User: The target is a thiamine pyrophosphate enzyme N-terminal TPP-binding domain-containing protein from an Acidobacteriota bacterium: MDAHEFWATLKRRGLRFFSGVPDSTFQGAYSVMANDPDIRYVPAVREDVALAIASATYFTGGLGGVIMQNSGVGNLVNPLTSFNLMYKIPAFLIVGWRGYGGPPNDAPEHWIMGAKTPQFFDLLDVPYAILKPDNLGAAVDHLLADIKERSVPGALLVRSGVIS

The starting binder is a nanobody: QVQLQESGGGLVQPGGSLRLSCAASGTILSRITTGWYRQAPGKERELVASITSRGSIKYAESVEGRFTISRDNVKNTLYLQMNSLKPEDTAMYYCRDFRTDSWGQGTQVTVSS

Structure prediction before any mutation:
């Protein structure tokens, strides 16, 4: 799908503040977000810091997002379990899914997390949805419904090349 | 792999009732949003009803008050109770897992006098 369409869809749903760690999985979609005058982007050095920054928007009545790669999900476990899930602090996670499809797809350092990414979210009872080229509105709307109803973070899983 | 299997469709007279079932495997319905869609010949698929993991329900306006979506978490099965059926309810009915965007094969409902 077109990157401008992707971000326009999220903006229409109130997602205008993002933190994150840069990731090549998103290619030009990252630049579109970073240069969008209607999106406030605050980069972070680690995913746990990015989640904390995005979480702060909840206390002002908004919903913040994080853009990151699945290899960084391990860095989220502590803030997810000790803060977001415990105290019901929502955030919208956009997670690049490296290693999707299993070996020999992608580089070997991505094979384990590629296979295990959905299981990490299931283990922590974090709702997620898989983005496909033709399901943007449905995936975002149903994930946002889970996020808002449960008041917890939720993850949109994005394979390489789905957003261009 | 997520697999969804619909059943319970058939031919029914106007004003009649049917109960559709969607048996799921490879996913846990209590953890996801699921729903029923329908597609009449020559038309796009449209949402009929959905239920979230927490049990919040939405209906299309055209079926509200006549159709009831429910979920049996023990059997991992989604249901659609269809009452006061009308000819315009004639369609192929599908269940959908919104997390993986998986669809069943569909079950035909035909309402004719």
């Amino acid at each position: 799908m077109d990157a401008h369409e992707f971000w326009a869809t999220l903006k229409r749903r109130g997602l205008r503040f993002f933190s994150g760690v840069p990731d090549s999985t998103f290619q030009g979609a990252y630049s579109v977000m970073a240069n969008d005058p209607d999106i406030r982007y605050v980069p972070a050095v680690r995913e746990d810091v990015a989640l904390a920054i995005a979480s702060a928007t909840y206390f002002t009545g908004g919903l913040g997002g994080v853009i990151m790669q699945n290899s960084g999900v391990g860095n989220l476990v502590n803030p997810l379990t000790s803060f977001n899930l415990m105290y019901k602090i929502p955030a919208f996670l956009i997670v690049g899914w490296r290693g999707y499809g299993g070996p020999p797809n992608d580089a070997p350092e991505h094979w384990i997390m590629g296979a295990k990414t959905p299981q990490f979210f299931d283990l922590l009872d974090v709702p997620y949805a898989i983005l496909k080229p033709d399901n943007l509105g449905a995936a975002v709307d149903h994930l946002l419904a889970d996020i808002k109803e449960r008041s917890v973070p939720g993850a949109l899983l994005v394979r390489s090349g789905v957003i261009s | 792999q997520v697999q969804l299997q619909e059943s319970g469709g058939g031919l029914v007279q106007p004003g009649g009732s049917l109960r559709l079932s969607c048996a799921a495997s490879g996913t846990i319905l209590s953890r996801i949003t699921t729903g029923w869609y329908r597609q009449a010949p020559g038309k796009e698929r449209e949402l009929v009803a959905s239920i979230t993991s927490r049990g919040s329900i939405k209906y299309a306006e055209s079926v509200e008050g006549r159709f009831t979506i429910s979920r049996d978490n023990v059997k991992n099965t989604l249901y659609l109770q269809m009452n006061s059926l009308k000819p315009e309810d004639t369609a192929m009915y599908y269940c959908r897992d919104f997390r993986t965007d998986s669809w069943g094969q569909g079950t035909q409902v035909t309402v004719s006098s």

How does it sit?

Expert: All structures and binding outcomes here are computed, not measured. Numbering is sequential along each chain, not by antibody convention.

In the binder's CDR3 loop, Arg99 forms a salt bridge with target Asp122 and contacts the target strand at Tyr128 and Ile130, while binder Thr100 and Asp101 hold target Lys132. Binder Phe98 and CDR1's Thr33 rest against His142 on a target helix, and CDR2 meets target Glu149 and Arg150.

User: What does Ser56Trp do?

Expert: This CDR2 serine hydrogen-bonds to target Glu149. The substitution is a predicted loss, with no reliable pose. Tryptophan may be too bulky to replace a small hydroxyl donor.

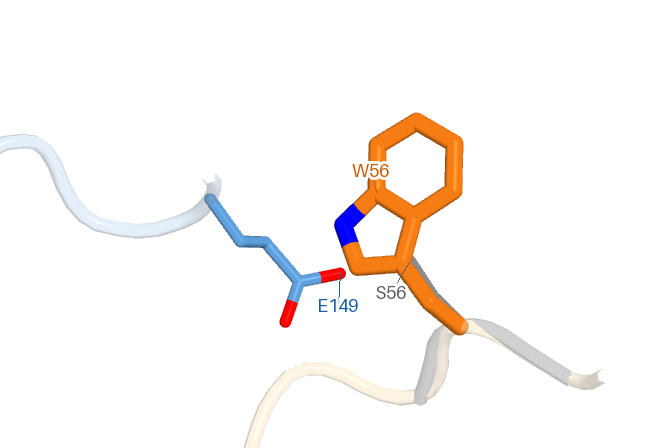
Ser56Trp is overlaid on the earlier pose, with the old side chain gray, the new one orange and target Glu149 blue. Only one of the repeated predictions is pictured each time, with dashes for its possible hydrogen bonds; some don't hold up in repeat predictions, and the text doesn't count them.

User: And Phe98Met?

Expert: The phenylalanine lies against target His142. Methionine underperforms in silico, and its placement is uncertain. A flexible chain probably matches histidine less well than a flat ring does.

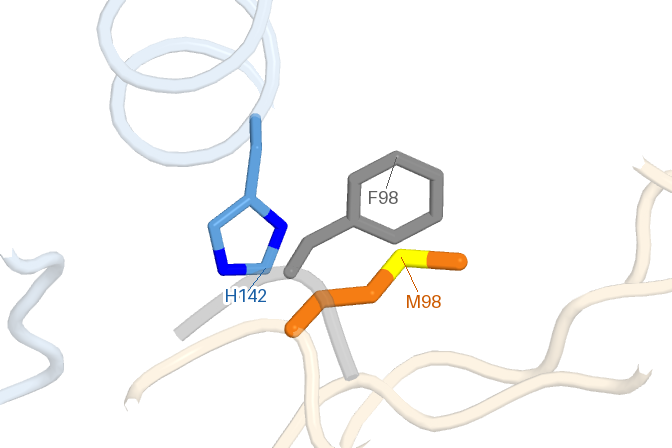
Phe98Met is shown beside target His142.

User: What about Ser53Thr?

Expert: This CDR2 serine only grazes target Asp146 and Arg150. Threonine is predicted to destabilize the complex. No dependable structure emerges, and such light contacts don't explain the loss.

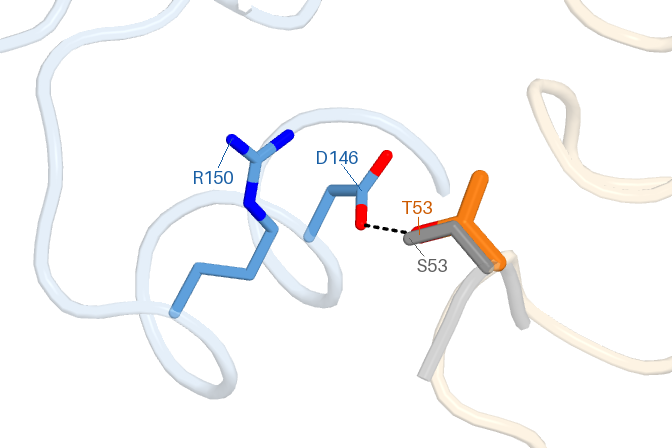
Ser53Thr appears with target Asp146 and Arg150.

User: How does Phe98Gly+Arg99Met fare?

Expert: The ring meets target His142, and the arginine pairs with target Asp122. The design underperforms in silico, without a settled pose. Losing the packing, the charge or both could be responsible.

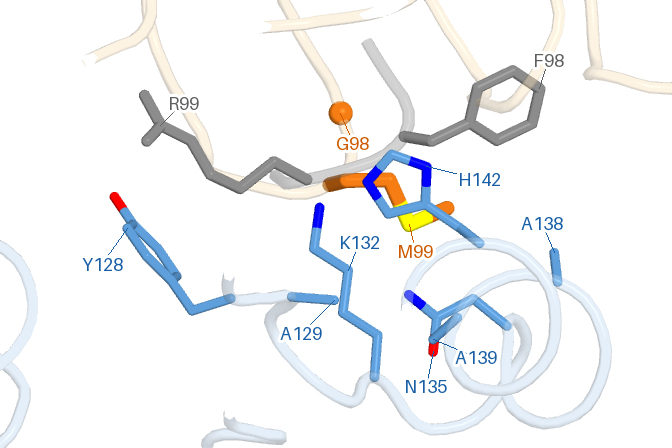
Phe98Gly+Arg99Met is shown with target residues including Tyr128 and His142.

User: And Arg99Lys+Asp101Gln?

Expert: The arginine reaches target Asp122; the aspartate touches target Lys132 and Asn135, near the target's like-charged Asp134. This is a predicted loss with unresolved contacts. Any relief of repulsion may be outweighed by lysine's shorter reach.

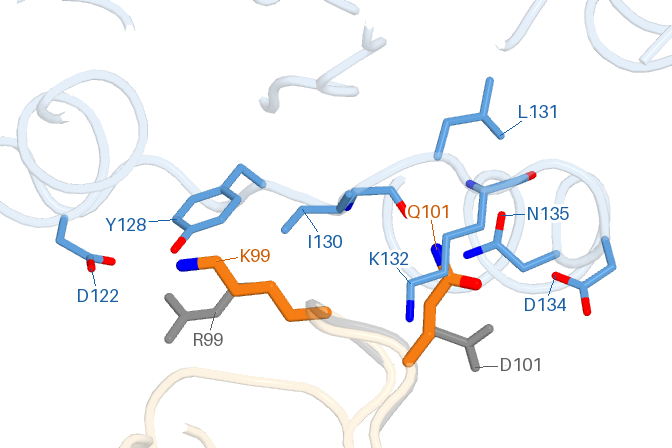
Arg99Lys+Asp101Gln is overlaid on the earlier pose near target Asp122, Lys132 and Asp134.

User: What about Arg54Gln+Thr100Asp?

Expert: The CDR2 arginine lies against target Glu149 and Arg150. The threonine touches target Ile130 and makes a backbone hydrogen bond with target Lys132. The pair brings a large predicted gain and becomes the running best.

Glutamine keeps both contacts, aspartate keeps only the backbone bond, and binder Thr52 gains packing against target Glu149. Removing a positive charge beside target Arg150 plausibly helps, though neither substitution is tested alone.

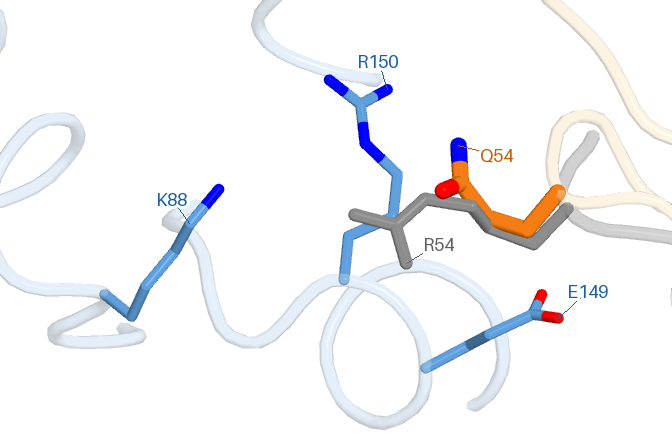
Arg54Gln is shown with target Glu149 and Arg150.

User: From there, what does Ser56Arg+Arg99His do?

Expert: The serine bonds to target Glu149, the arginine to target Asp122. The predicted loss is large, and no clear pose forms. Offering the glutamate a positive partner apparently isn't enough here.

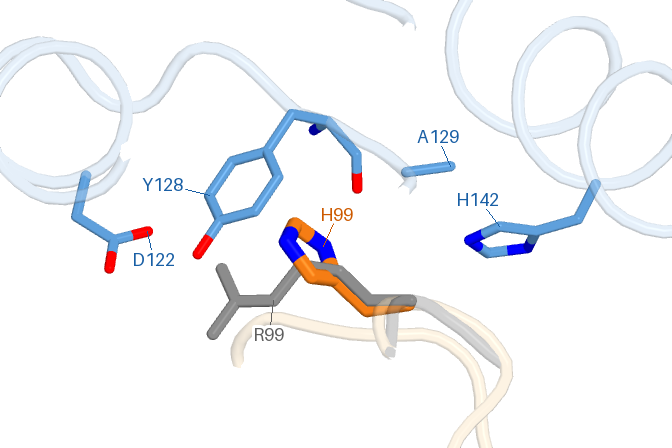
Arg99His is overlaid on the earlier pose near target Asp122 and Tyr128.

User: And Ser56His+Asp100Gln?

Expert: These positions hydrogen-bond to target Glu149 and Lys132, respectively. In silico, the design falls far below the running best. Its geometry is uncertain, but histidine may crowd the serine's site.

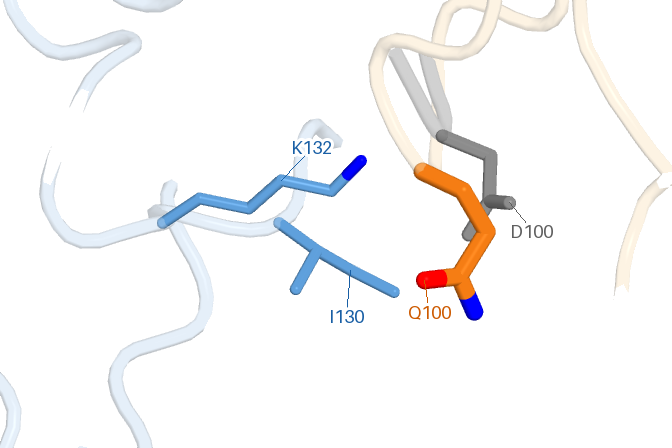
Asp100Gln appears with target Ile130 and Lys132.

User: How about Phe98Tyr+Arg99Lys?

Expert: The ring touches target His142; the arginine, target Asp122, Tyr128 and Ile130. Although conservative, the pair is predicted to destabilize the complex severely and cannot be placed reliably. Exact shape may matter beyond aromaticity and charge.

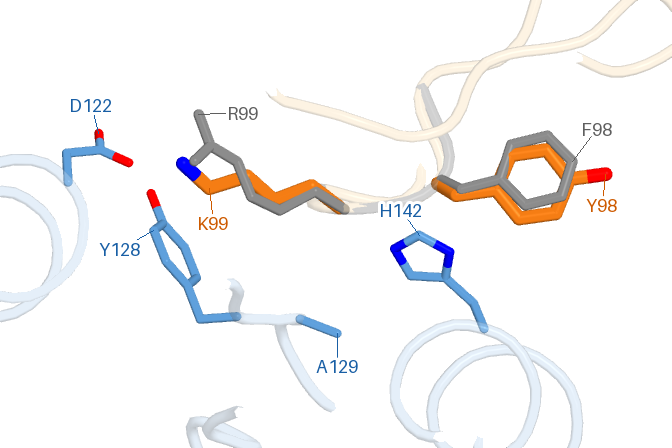
Phe98Tyr+Arg99Lys is overlaid on the earlier pose near target Asp122, Tyr128 and His142.

User: And Ser56Asn+Arg99Lys?

Expert: Each current residue engages a target carboxylate, Glu149 and Asp122 respectively. A large predicted loss follows, with no trustworthy pose. The replacements can donate hydrogen bonds, but perhaps at unsuitable distances.

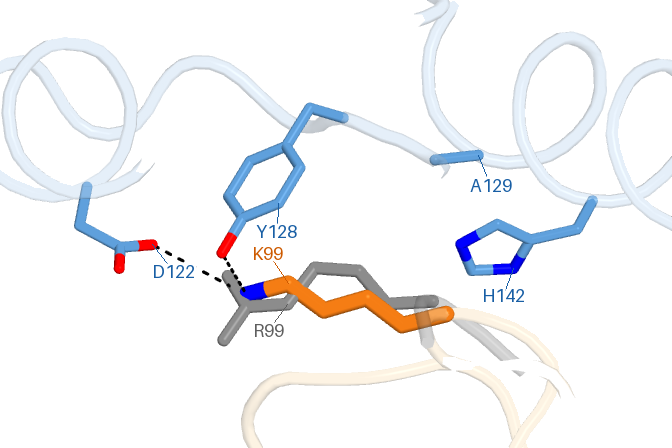
Arg99Lys is shown with target Asp122 and Tyr128.

User: What does Thr33Asp+Arg99His do?

Expert: The threonine rests on target His142, and the arginine pairs with target Asp122. The design greatly underperforms in silico. Its contacts are unclear, though short, mostly neutral histidine probably cannot maintain the salt bridge.

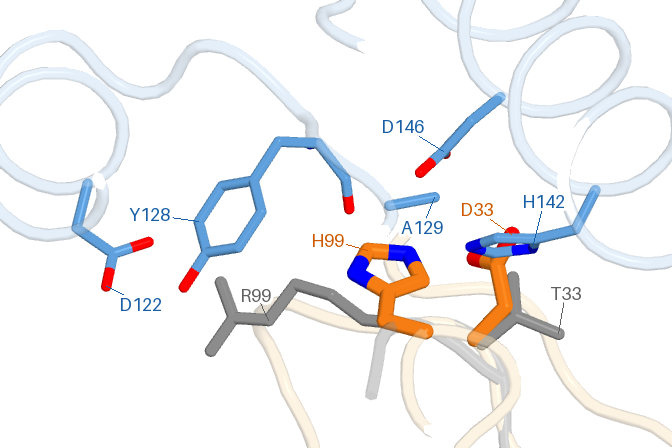
Thr33Asp+Arg99His is overlaid on the earlier pose near target Asp122, His142 and Asp146.

User: And Thr33Pro?

Expert: This replaces the same threonine against target His142. It gives a predicted gain and is carried forward. Proline keeps that contact, while binder Ser53 gains a hydrogen bond to target Asp146 and binder Phe98 reaches target Ala138. Proline's rigidity may help seat the neighboring loops.

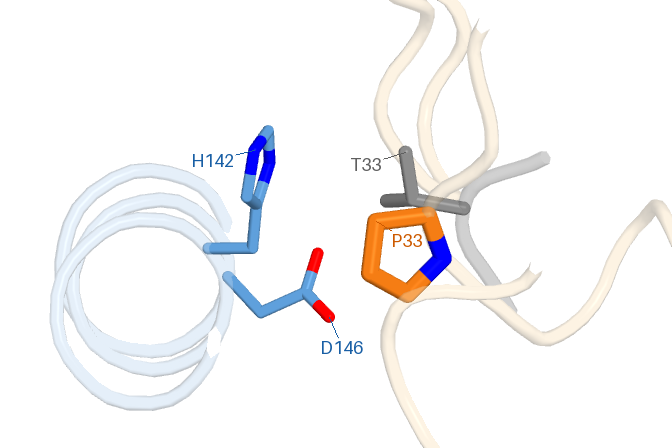
Thr33Pro appears with target His142 and Asp146.

User: What about Pro33Ala+Asp101Glu?

Expert: The proline touches target His142; the aspartate, target Lys132 and Asn135. The predicted loss is large, leaving the pose undetermined. Alanine may loosen CDR1, or glutamate may carry its charge nearer target Asp134.

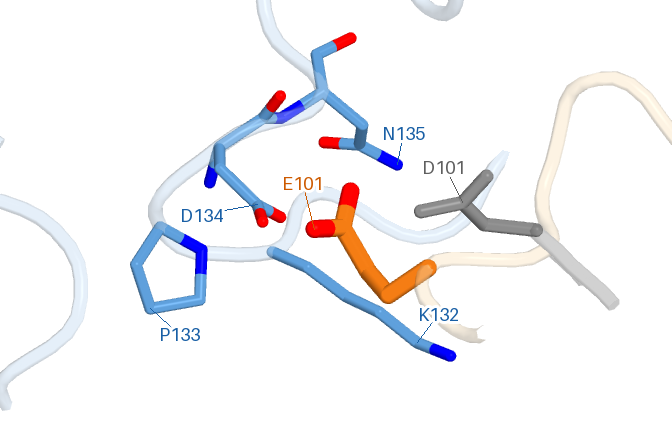
Asp101Glu is overlaid on the earlier pose near target Lys132, Asp134 and Asn135.

User: And Arg96Phe?

Expert: This CDR3 arginine just brushes target Asn135 and Ala138. Phenylalanine underperforms badly in silico, with no credible placement. Those faint contacts don't account for it.

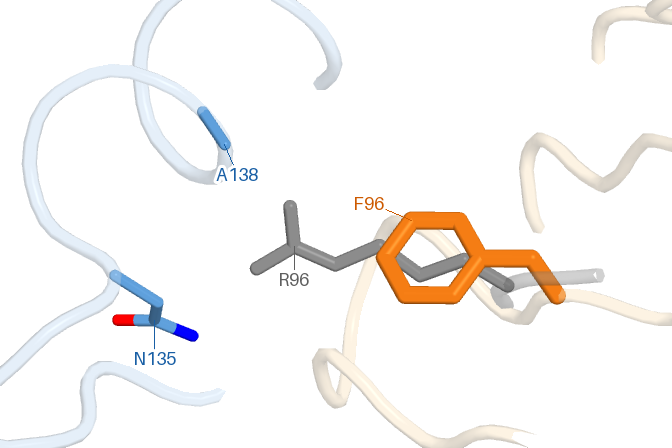
Arg96Phe is shown with target Asn135 and Ala138.

User: How does Ser56Asp fare?

Expert: The serine still bonds to target Glu149. Aspartate is predicted to destabilize the complex strongly. The pose is unresolved, but trading a donor for a negative charge beside glutamate likely causes repulsion.

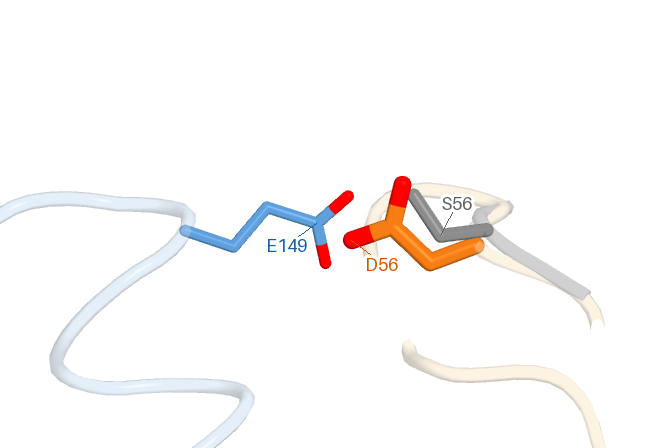
Ser56Asp is overlaid on the earlier pose near target Glu149.

User: And Arg99Leu+Asp101Ala?

Expert: Between them, these residues contact target Asp122, Tyr128, Ile130, Lys132 and Asn135. The result is a large predicted loss without a dependable structure, possibly because nonpolar side chains cannot replace the charged ones' interactions.

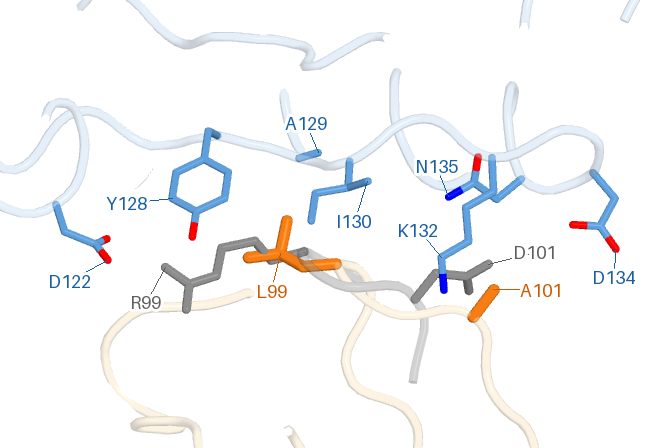
Arg99Leu+Asp101Ala is overlaid on the earlier pose near target Asp122, Tyr128 and Lys132.

User: What about Ser50Asp+Asp100Tyr?

Expert: The CDR2 serine scarcely reaches target His142, and the aspartate has a backbone bond with target Lys132. This design outperforms the running best in silico and replaces it.

Binder Asp50 hydrogen-bonds to target His142. Binder Tyr100 keeps the backbone bond and adds packing and a hydrogen bond with target Tyr128. Binder Ser53 and Arg99 also gain backbone-mediated bonds to target Asp146 and Tyr128, respectively. Both larger side chains seem to reach underused partners, but their contributions can't be separated.

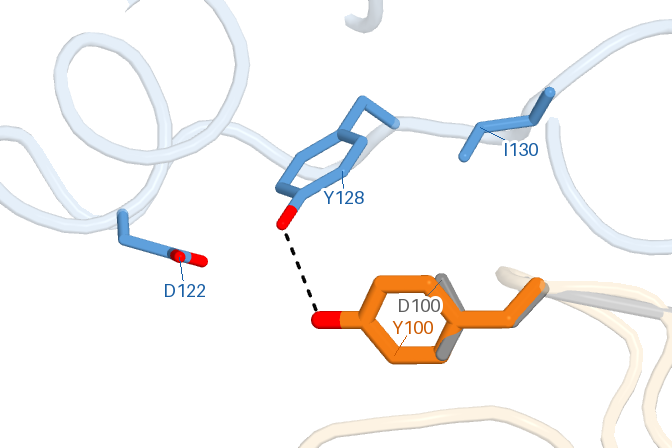
Asp100Tyr appears with target Asp122, Tyr128 and Ile130.

User: And Phe98Leu?

Expert: The ring sits against target Ala138 and His142. Leucine brings a large predicted loss and an uncertain pose. As with methionine, hydrophobicity alone seems insufficient.

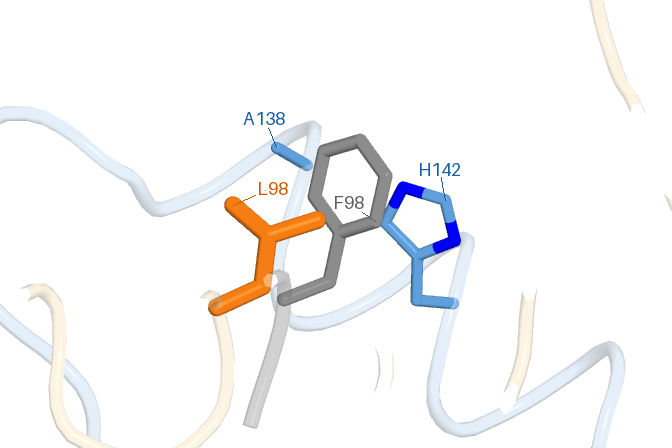
Phe98Leu is shown with target Ala138 and His142.

User: Which design is best overall?

Expert: Thr33Pro+Ser50Asp+Arg54Gln+Thr100Tyr far outperforms the start in silico, with a confidently modeled interface: QVQLQESGGGLVQPGGSLRLSCAASGTILSRIPTGWYRQAPGKERELVADITSQGSIKYAESVEGRFTISRDNVKNTLYLQMNSLKPEDTAMYYCRDFRYDSWGQGTQVTVSS

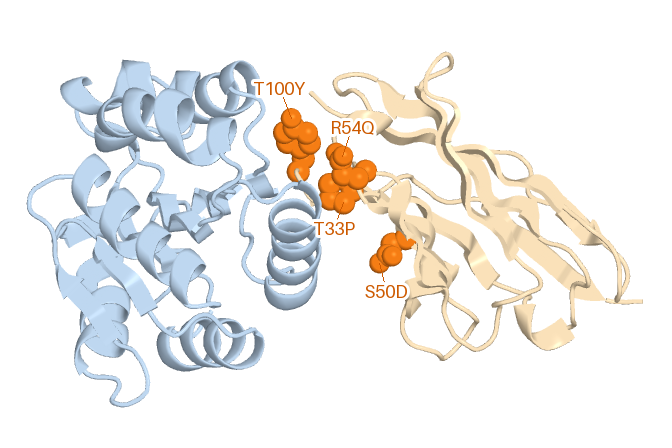
The final complex shows the target in pale blue and the binder in pale orange, with changed side chains as orange spheres.

User: What does this target want from a binder?

Expert: Around target His142, the predictions favor a rigid Pro33, an aromatic Phe98 and a hydrogen-bonding Asp50 on the binder. Farther along that helix, they favor small hydroxyls at binder 53 and 56 for target Asp146 and Glu149, and a neutral binder Gln54 beside target Arg150.

Along the strand, they favor binder Arg99 reaching target Asp122, binder Tyr100 against target Tyr128, and binder Asp101 by target Lys132. Binder positions 50, 54 and 99 through 101 change only in pairs, so those preferences are less certain.

On the binder, the predictions disfavor bulk or negative charge at 56, aliphatic replacements at 98, threonine at 53 and phenylalanine at 96. Every design lacking its Arg99 is a predicted loss, even when lysine preserves the charge.